# Substitutions at a Nanobody Interface with a Helix-Turn-Helix Regulator

The target was a helix-turn-helix transcriptional regulator from Flavobacteriales.

Target sequence: MVDKIDFQKALGRRIKDLRETKNVSQAELAALCNFEKSNMNRIESGKTCPSSYTLYKISTALEVKLSEVTSVIS

Starting nanobody, numbered sequentially along the chain: QVQLQESGGGLVQPGGSLRLSCAASGSISSNNNMGWYRQVPGKERELVATITSLGITGFADSARGRFTISRGNAKNTVYLQMNNLKPEDTAVYYCWSRIIGTRAPATWGQGTQVTVSS

The two are predicted to dock like this:
């Protein structure tokens, strides 16, 4: 069983990887999701666990499937 | 290759409004984000607003609530409506465009000066 903190870190790394692959800056993603810049940084660094709605907004802004965002620890 | 041309900059009094336009020449991908950055001399460029090819808009904290962004019907023009302008909004404003899902570098316009002063 994966600890919550380890899950959050894996999720944050996955989001950062997808964002960088799409050539989208952290500031752009935060703006598109209507997040404060500090909140986007906390998500990507694994300091918080985003809601499913937050993950949906991220997937929409990056034009990826939600399943790609949640495809973390197998 | 896409070229971007900004217009609509100028001098305006505090509390005033200004509308910037950015027209893209050449063929714009249907999968293209556009937006605006601004730069004060001696400082780094900062995001102001962005709009996706699907019409999703985003704003930096400094712009939220005062600025709006829109995209023309053919997706080759983007507009920035700036209301309640403050002296702190004085900067060169750059139009910016990027194709989603590629490693192509962003395309930038030459910039248009916005000055908020009495």
């Amino acid at each position: 069983m994966v600890d919550k903190i380890d899950f959050q870190k894996a999720l944050g790394r996955r989001i950062k990887d997808l964002r960088e692959t799409k050539n989208v800056s952290q500031a752009e993603l935060a703006a598109l999701c209507n997040f404060e810049k500090s909140n986007m940084n906390r998500i990507e660094s694994g300091k918080t666990c985003p809601s499913s709605y937050t993950l949906y907004k991220i997937s929409t802004a990056l034009e990826v499937k939600l399943s790609e965002v949640t495809s973390v620890i197998s | 290759q896409v070229q971007l041309q900004e217009s609509g900059g100028g001098l305006v009094q505090p509390g005033g409004s200004l509308r910037l336009s950015c027209a893209a020449s050449g063929s714009i991908s249907s999968n293209n984000n556009m937006g605006w950055y601004r730069q004060v001399p001696g400082k780094e460029r900062e995001l102001v607003a962005t709009i996706t090819s699907l019409g999703i808009t985003g704003f930096a904290d400094s712009a939220r609530g005062r600025f709006t962004i829109s995209r023309g019907n053919a997706k080759n023009t983007v507009y920035l409506q700036m209301n309640n302008l403050k002296p702190e909004d004085t900067a060169v404003y750059y139009c910016w465009s990027r194709i989603i899902g590629t490693r192509a570098p962003a395309t930038w316009g030459q910039g248009t000066q916005v000055t908020v002063s009495s």

All structures and binding outcomes here were computed predictions, not measurements.

## CDR2 and the helix bearing target Leu32

With Thr52 to Phe and Gly58 to Trp in CDR2, predicted binding suffered. In the starting design, which served as the first template, Thr52 rested against target Leu32, and Gly58 grazed target Ala31 and Leu32. The mutant could not be placed reliably on the target. The aromatic rings may have been too bulky for this surface.

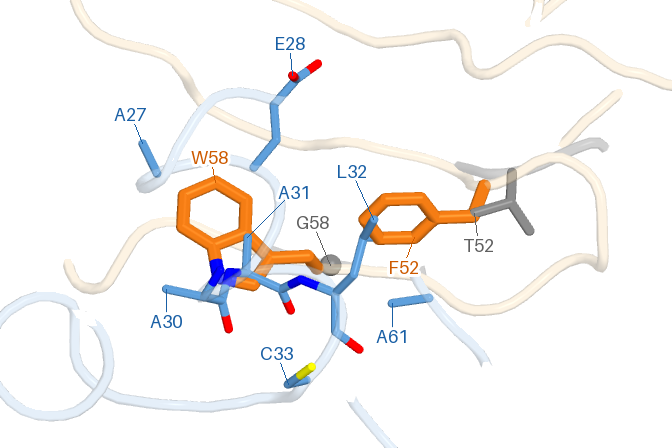
Thr52 to Phe and Gly58 to Trp, laid onto the template's pose near target Ala31 and Leu32, with old side chains gray, new ones orange and target residues blue. These views use one predicted model apiece and draw its polar contacts as dashes; only those that persist from model to model count as bonds in the text.

The mutant pairing Gly58 to Ile with Ala104 to Thr was predicted to bind worse. It too lacked a dependable pose. In the template, Ala104 of CDR3 hydrogen-bonded to target Asn23 through its backbone, which threonine could in principle also do. Crowding at position 58 seemed the likelier cause.

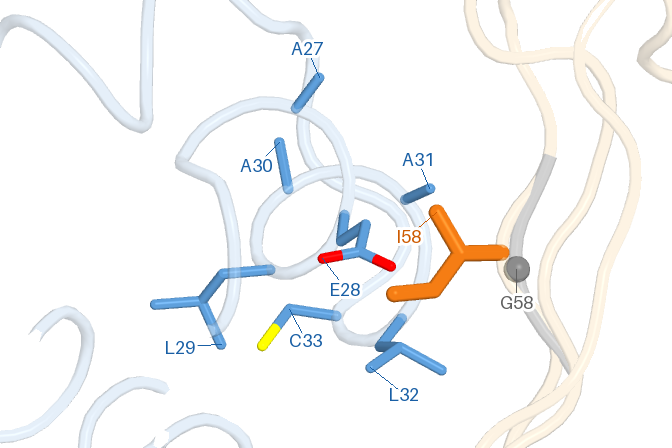
Gly58 to Ile, laid onto the template's pose near target Glu28, Ala31 and Leu32.

Leu54 to Phe with Gly58 to Ser gave diminished predicted binding. Leu54 had only brushed target Glu63, and the mutant again had no credible pose. Since even a mutant with the small serine fared poorly, position 58 may have needed glycine's compactness or backbone freedom, although it was never changed alone.

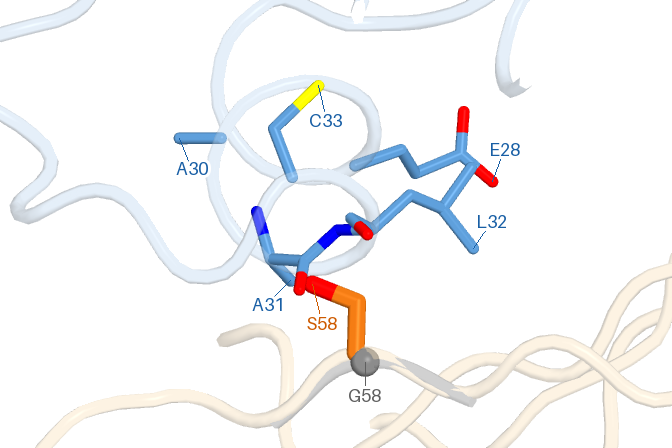
Gly58 to Ser, laid onto the template's pose beside target Ala31 and Leu32.

## CDR3, its neighbors and the region around target Lys22

With Arg98 to Glu and Ile100 to Pro in CDR3, modelled binding declined. Arg98 had formed a salt bridge with target Glu28, lain against target Asn23 and hydrogen-bonded to its backbone. Ile100 had lightly touched target Lys22 and Glu63. No trustworthy pose emerged. The charge reversal probably turned attraction to target Glu28 into repulsion, and proline may have distorted the loop.

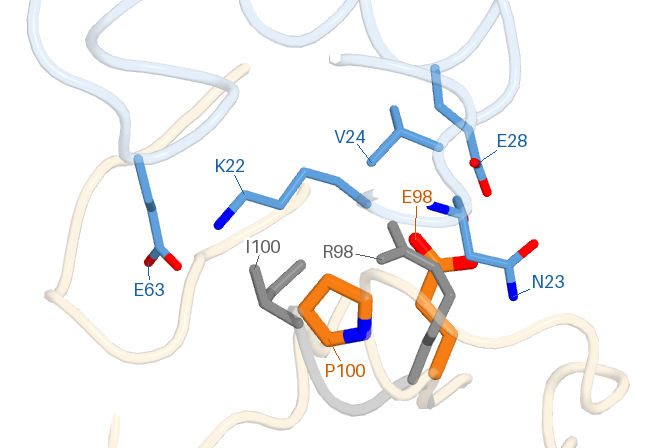
Arg98 to Glu and Ile100 to Pro, with target Lys22, Asn23, Glu28 and Glu63.

The mutant carrying Thr50 to Ile and Gly101 to Tyr was predicted to bind far better. In CDR2, Ile50 kept threonine's contact with target Leu32 and also reached target Glu28, a plausible benefit of a larger nonpolar side chain. In CDR3, Gly101 had scarcely met target Lys22. Tyr101 packed against that lysine, hydrogen-bonded to it and made a backbone-to-backbone hydrogen bond with target Thr21. Either substitution could have driven the gain, and both entered the new template.

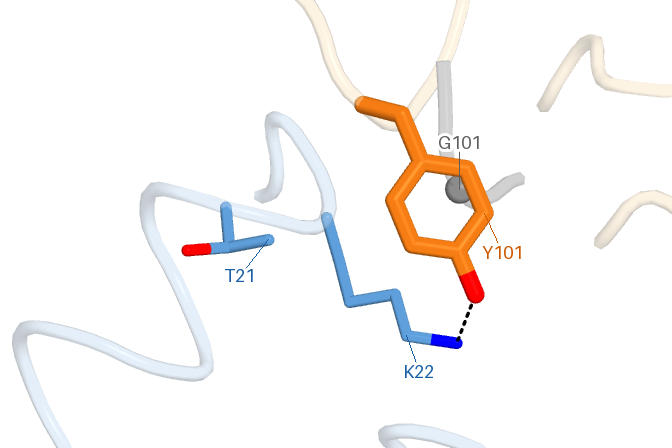
Gly101 to Tyr, beside target Thr21 and Lys22.

Leu54 to Gly with Ile100 to Lys left predicted binding about the same. Leu54, which in this template leaned on target Glu63, gave way to a glycine that held it by a backbone hydrogen bond. Lys100 retained isoleucine's packing on target Lys22 and added a salt bridge to target Glu63, but brought a positive charge close to that lysine. Attraction and repulsion may have cancelled, and the template was kept.

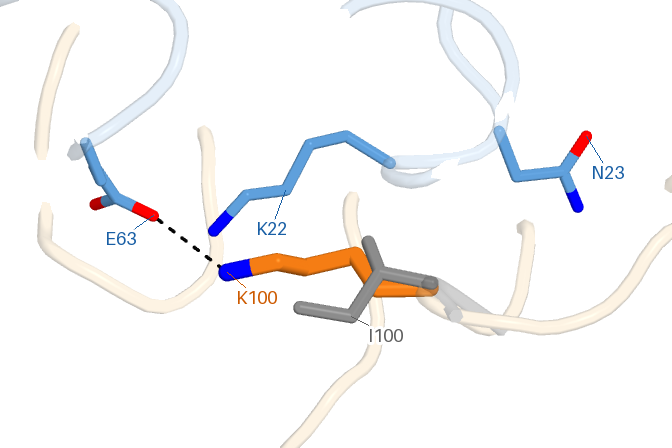
Ile100 to Lys, with target Lys22, Asn23 and Glu63.

With Asn33 to Gly in CDR1 and Phe59 to Trp in CDR2, predicted binding fell sharply. Gly33 lost asparagine's faint contact with target Lys22 and Val24, while Trp59 skimmed target Ala31 as phenylalanine had. The larger changes lay elsewhere. Arg98 stopped packing on target Asn23, Ile99 lost its backbone hydrogen bond to that residue, and Tyr101 exchanged its hydrogen bond to target Lys22 for one between their backbones. New contacts from Tyr101 to target Val24 and from framework Arg64 to the backbone of target Phe35 evidently did not compensate. Asn33 or Phe59 may have helped position the binding loops.

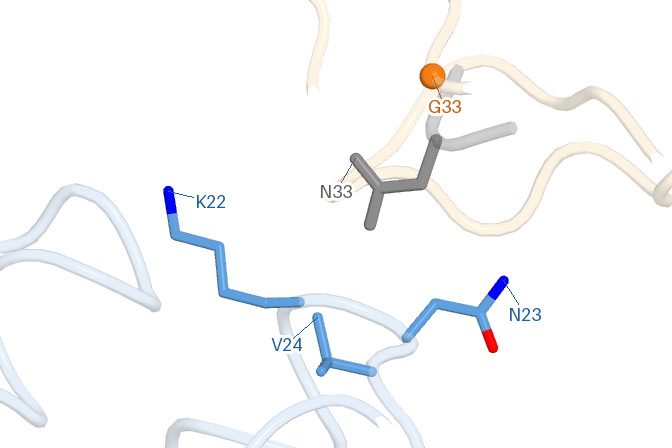
Asn33 to Gly, near target Lys22, Asn23 and Val24.

The mutant with Thr57 to Leu and Tyr101 to Pro was expected to bind worse. CDR2 position 57 remained only marginally in touch with target Leu32. Pro101 still packed on target Lys22 but, having neither a hydroxyl nor a backbone NH, made none of tyrosine's hydrogen bonds, a likely cost. Ile56 gained contact with target Leu32, while framework Leu47 drew away from target Ala27.

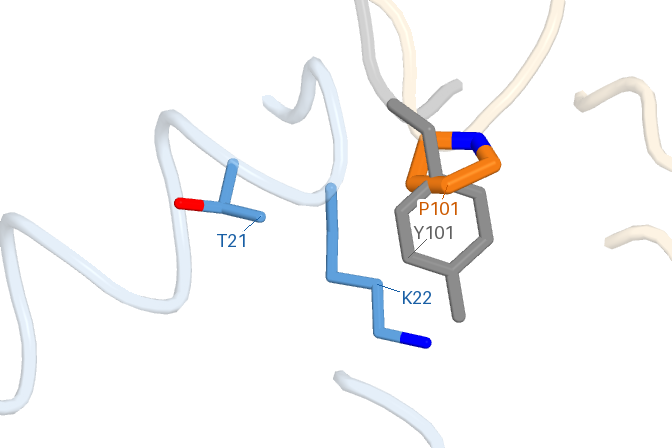
Tyr101 to Pro, beside target Thr21 and Lys22.

Arg98 to Tyr with Arg103 to Leu, both in CDR3, reduced predicted binding. Tyr98 preserved the contacts with target Asn23 and packed on target Glu28, but offered that glutamate a neutral hydrogen bond in place of a salt bridge. Leu103 gave up arginine's salt bridge with target Glu20 and found no lasting partner. Losing positive charge opposite these acidic residues probably outweighed the added packing.

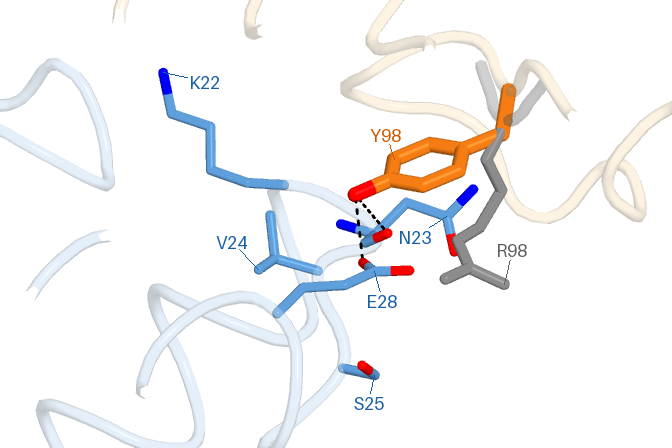
Arg98 to Tyr, with target Asn23, Val24 and Glu28.

With Ile100 to Tyr and Ala104 to Gln, computed binding suffered. Tyr100 still lay against target Lys22 and now also packed on and hydrogen-bonded to target Glu63. Gln104 kept the backbone hydrogen bond to target Asn23. These contacts did not explain the decline, a reminder that a more extensive interface need not be a better one.

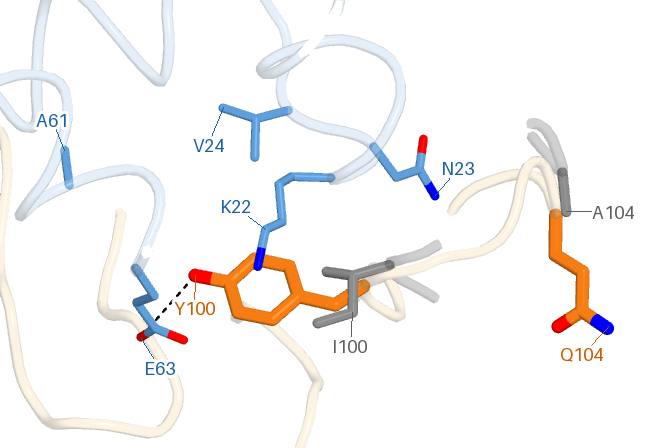
Ile100 to Tyr and Ala104 to Gln, with target Lys22, Asn23 and Glu63.

The mutant combining Thr52 to Pro with Tyr101 to Gln was predicted to bind far worse. Pro52 stayed against target Leu32 but lacked the hydrogen bond that threonine made to target Glu63 in this template, and Leu54 also lost its packing there. Gln101 replaced tyrosine's contacts with target Thr21 and Lys22 by a backbone-to-backbone hydrogen bond with the lysine. Loosening CDR2 and CDR3 together may account for the size of the loss.

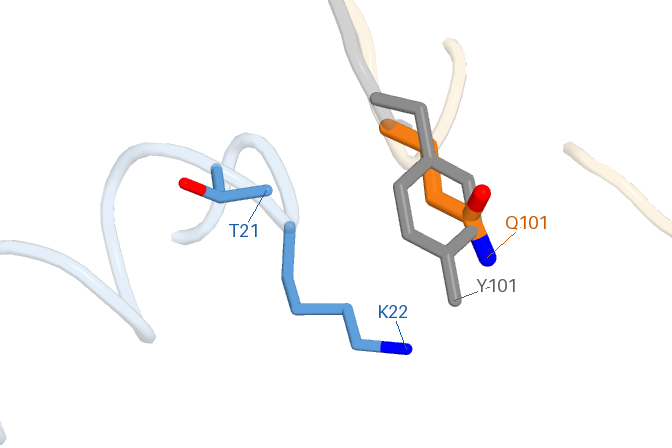
Tyr101 to Gln, beside target Thr21 and Lys22.

Thr57 to Ser with Arg103 to Asn roughly preserved predicted binding. Ser57, like threonine, only glanced off target Leu32. Asn103 forfeited the salt bridge with target Glu20 and just reached target Asn23. That bridge therefore appeared dispensable in this setting, and the template stood.

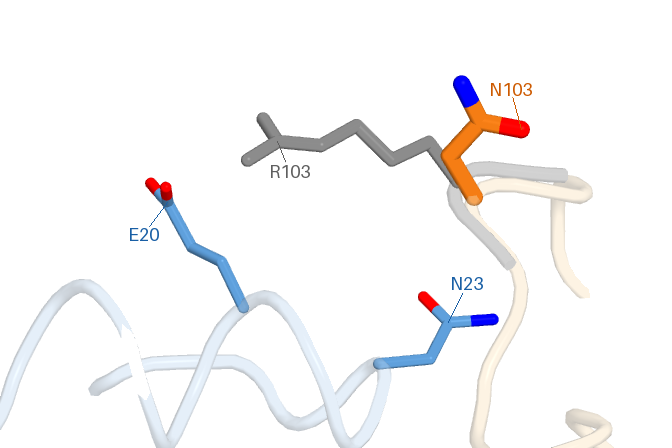
Arg103 to Asn, near target Glu20 and Asn23.

With Trp96 to Met and Tyr101 to Asp in CDR3, predicted binding improved. Met96 largely relinquished tryptophan's packing on target Glu28. Asp101 gave up tyrosine's hydrogen bonds but packed on target Lys22 and formed a salt bridge with it, while Thr102 lost a backbone hydrogen bond to target Asn23. The new charge pair was the most evident explanation, though Met96 may have contributed. Both substitutions passed into the template.

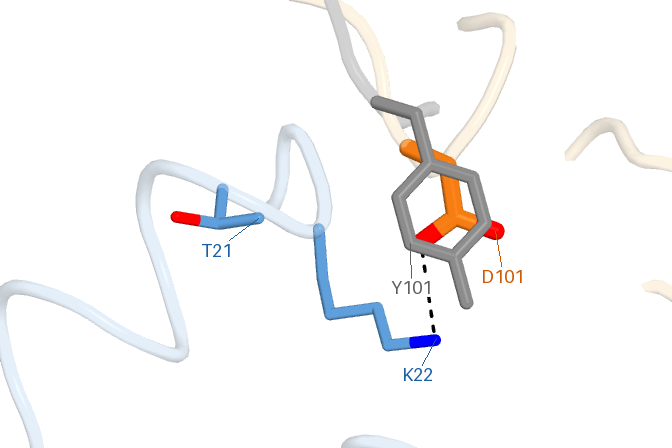
Tyr101 to Asp, beside target Thr21 and Lys22.

## CDR2 and target Leu32, Thr60 and Glu63

The mutant with Ile50 to Pro and Ser53 to Thr was predicted to bind about as well as the template. Pro50 maintained the packing on target Glu28 and Leu32 and extended it to target Ala31, suggesting that another nonpolar residue could serve here. Thr53 turned serine's slight contact with target Glu63 into a hydrogen bond. Neither substitution was carried forward.

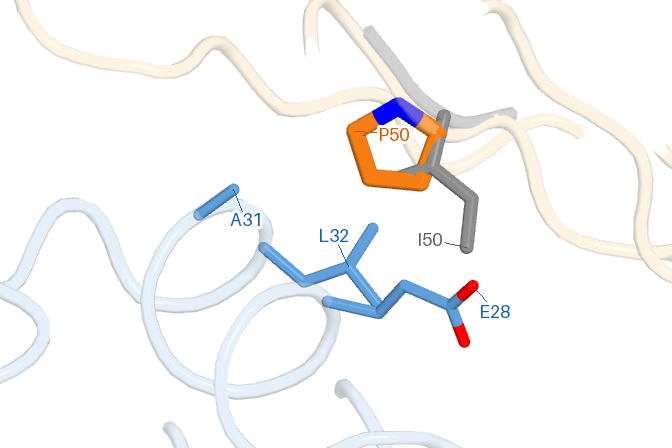
Ile50 to Pro, with target Glu28, Ala31 and Leu32.

Leu54 to Val with Ile56 to Arg enhanced predicted binding. Val54 packed on target Glu63 and Arg56 on target Thr60, just as their predecessors had, so the contacts did not account for the gain. Arginine's charge may have suited the vicinity of target Glu63, but no salt bridge was seen. This mutant became the template.

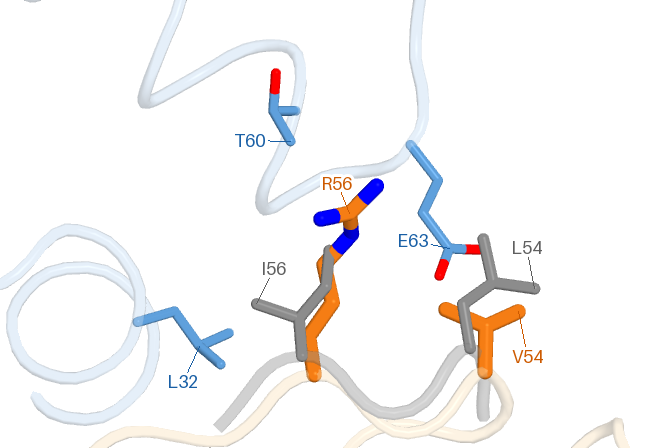
Ile56 to Arg and Leu54 to Val, with target Leu32, Thr60 and Glu63.

## Position 101 and target Glu20 to Asn23

With Asp101 to Tyr and Arg103 to Ile, modelled binding weakened. Tyr101 met target Lys22 with packing and a hydrogen bond instead of a salt bridge. Ile103 lost both the packing and the salt bridge with target Glu20. Arg98 and Thr102 regained hydrogen bonds to target Asn23, although Arg98 ceased to pack on target Glu28. The restored neutral bonds apparently could not replace the charge pairs.

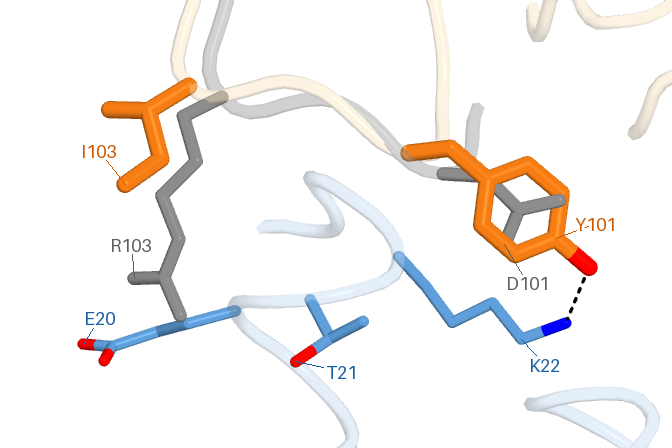
Asp101 to Tyr and Arg103 to Ile, with target Glu20, Thr21 and Lys22.

The mutant with Arg56 to Ile and Asp101 to Gly was predicted to bind worse. Both positions had reverted to their starting residues. Ile56 now merely brushed target Leu32 and Thr60, where arginine had sat firmly on the threonine. Gly101 lost the salt bridge and only skirted target Thr21, Lys22 and Asn23. Either retreat could have caused the loss.

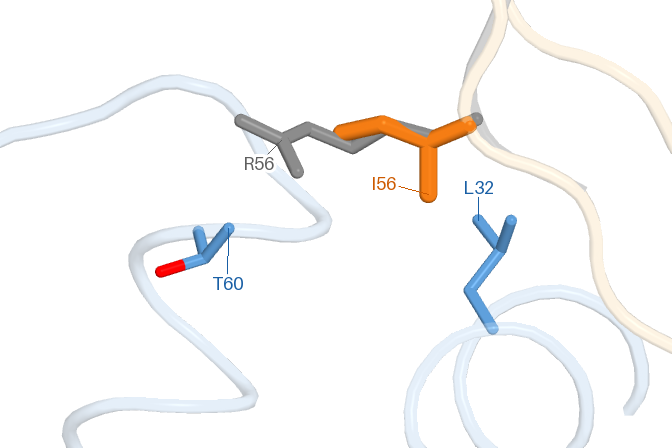
Arg56 to Ile, near target Leu32 and Thr60.

Asp101 to Trp with Arg103 to Asn diminished predicted binding. Trp101 packed on target Thr21 and Lys22 but could not pair with the lysine's charge. Asn103 again left target Glu20 for a light contact with target Asn23. Because Asn103 had been tolerated in an earlier template, the loss of Asp101 was the more probable cause.

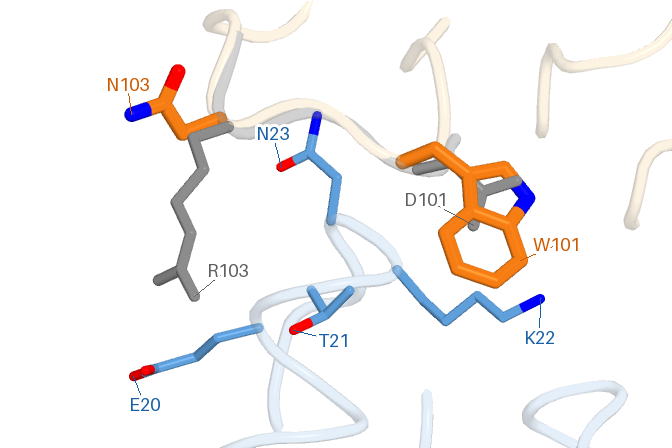
Asp101 to Trp and Arg103 to Asn, with target Glu20, Thr21, Lys22 and Asn23.

## The interface as a whole

The best design carried Thr50 to Ile, Leu54 to Val, Ile56 to Arg, Trp96 to Met and Gly101 to Asp. It had a confidently modelled interface and was predicted to bind far better than the starting nanobody.

Final sequence: QVQLQESGGGLVQPGGSLRLSCAASGSISSNNNMGWYRQVPGKERELVAIITSVGRTGFADSARGRFTISRGNAKNTVYLQMNNLKPEDTAVYYCMSRIIDTRAPATWGQGTQVTVSS

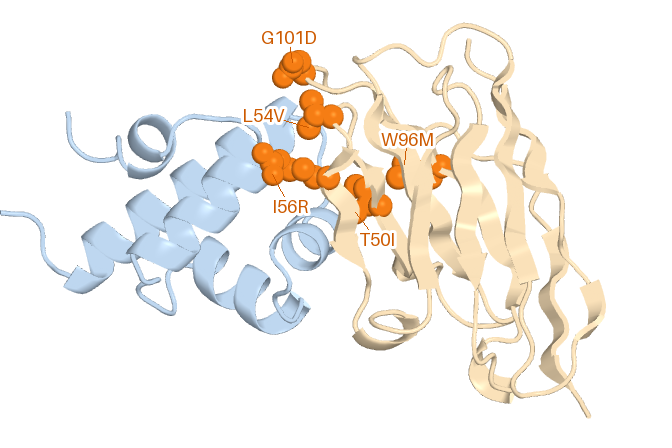
The final complex, with the target pale blue, the binder pale orange and side chains that differ from the start shown as orange spheres.

The predictions favored a CDR3 that matched the target's charges: arginine at 98 for target Glu28, aspartate at 101 for target Lys22 and, less decisively, arginine at 103 for target Glu20. The backbones of Ile99 and Ala104 held target Asn23. In CDR2 they favored modest side chains for packing, with a nonpolar residue at 50 and threonine at 52 against target Leu32, and valine at 54 against target Glu63, alongside arginine at 56 on target Thr60. The framework completed the site, with Tyr37 hydrogen-bonded to target Glu28, Leu47 against target Ala27 and Glu28, and Arg64 hydrogen-bonded to target Asn34. Binder Asp61 remained near the like-charged target Glu36, an untested possible liability.

Because substitutions came in pairs, the cautions were also inferences. The predictions argued against replacing Gly58, putting phenylalanine or proline at 52, removing the charge at 98 or 101, making 103 hydrophobic, and altering Asn33 and Phe59 together. Overall, they favored complementary charges and compact packing over added bulk.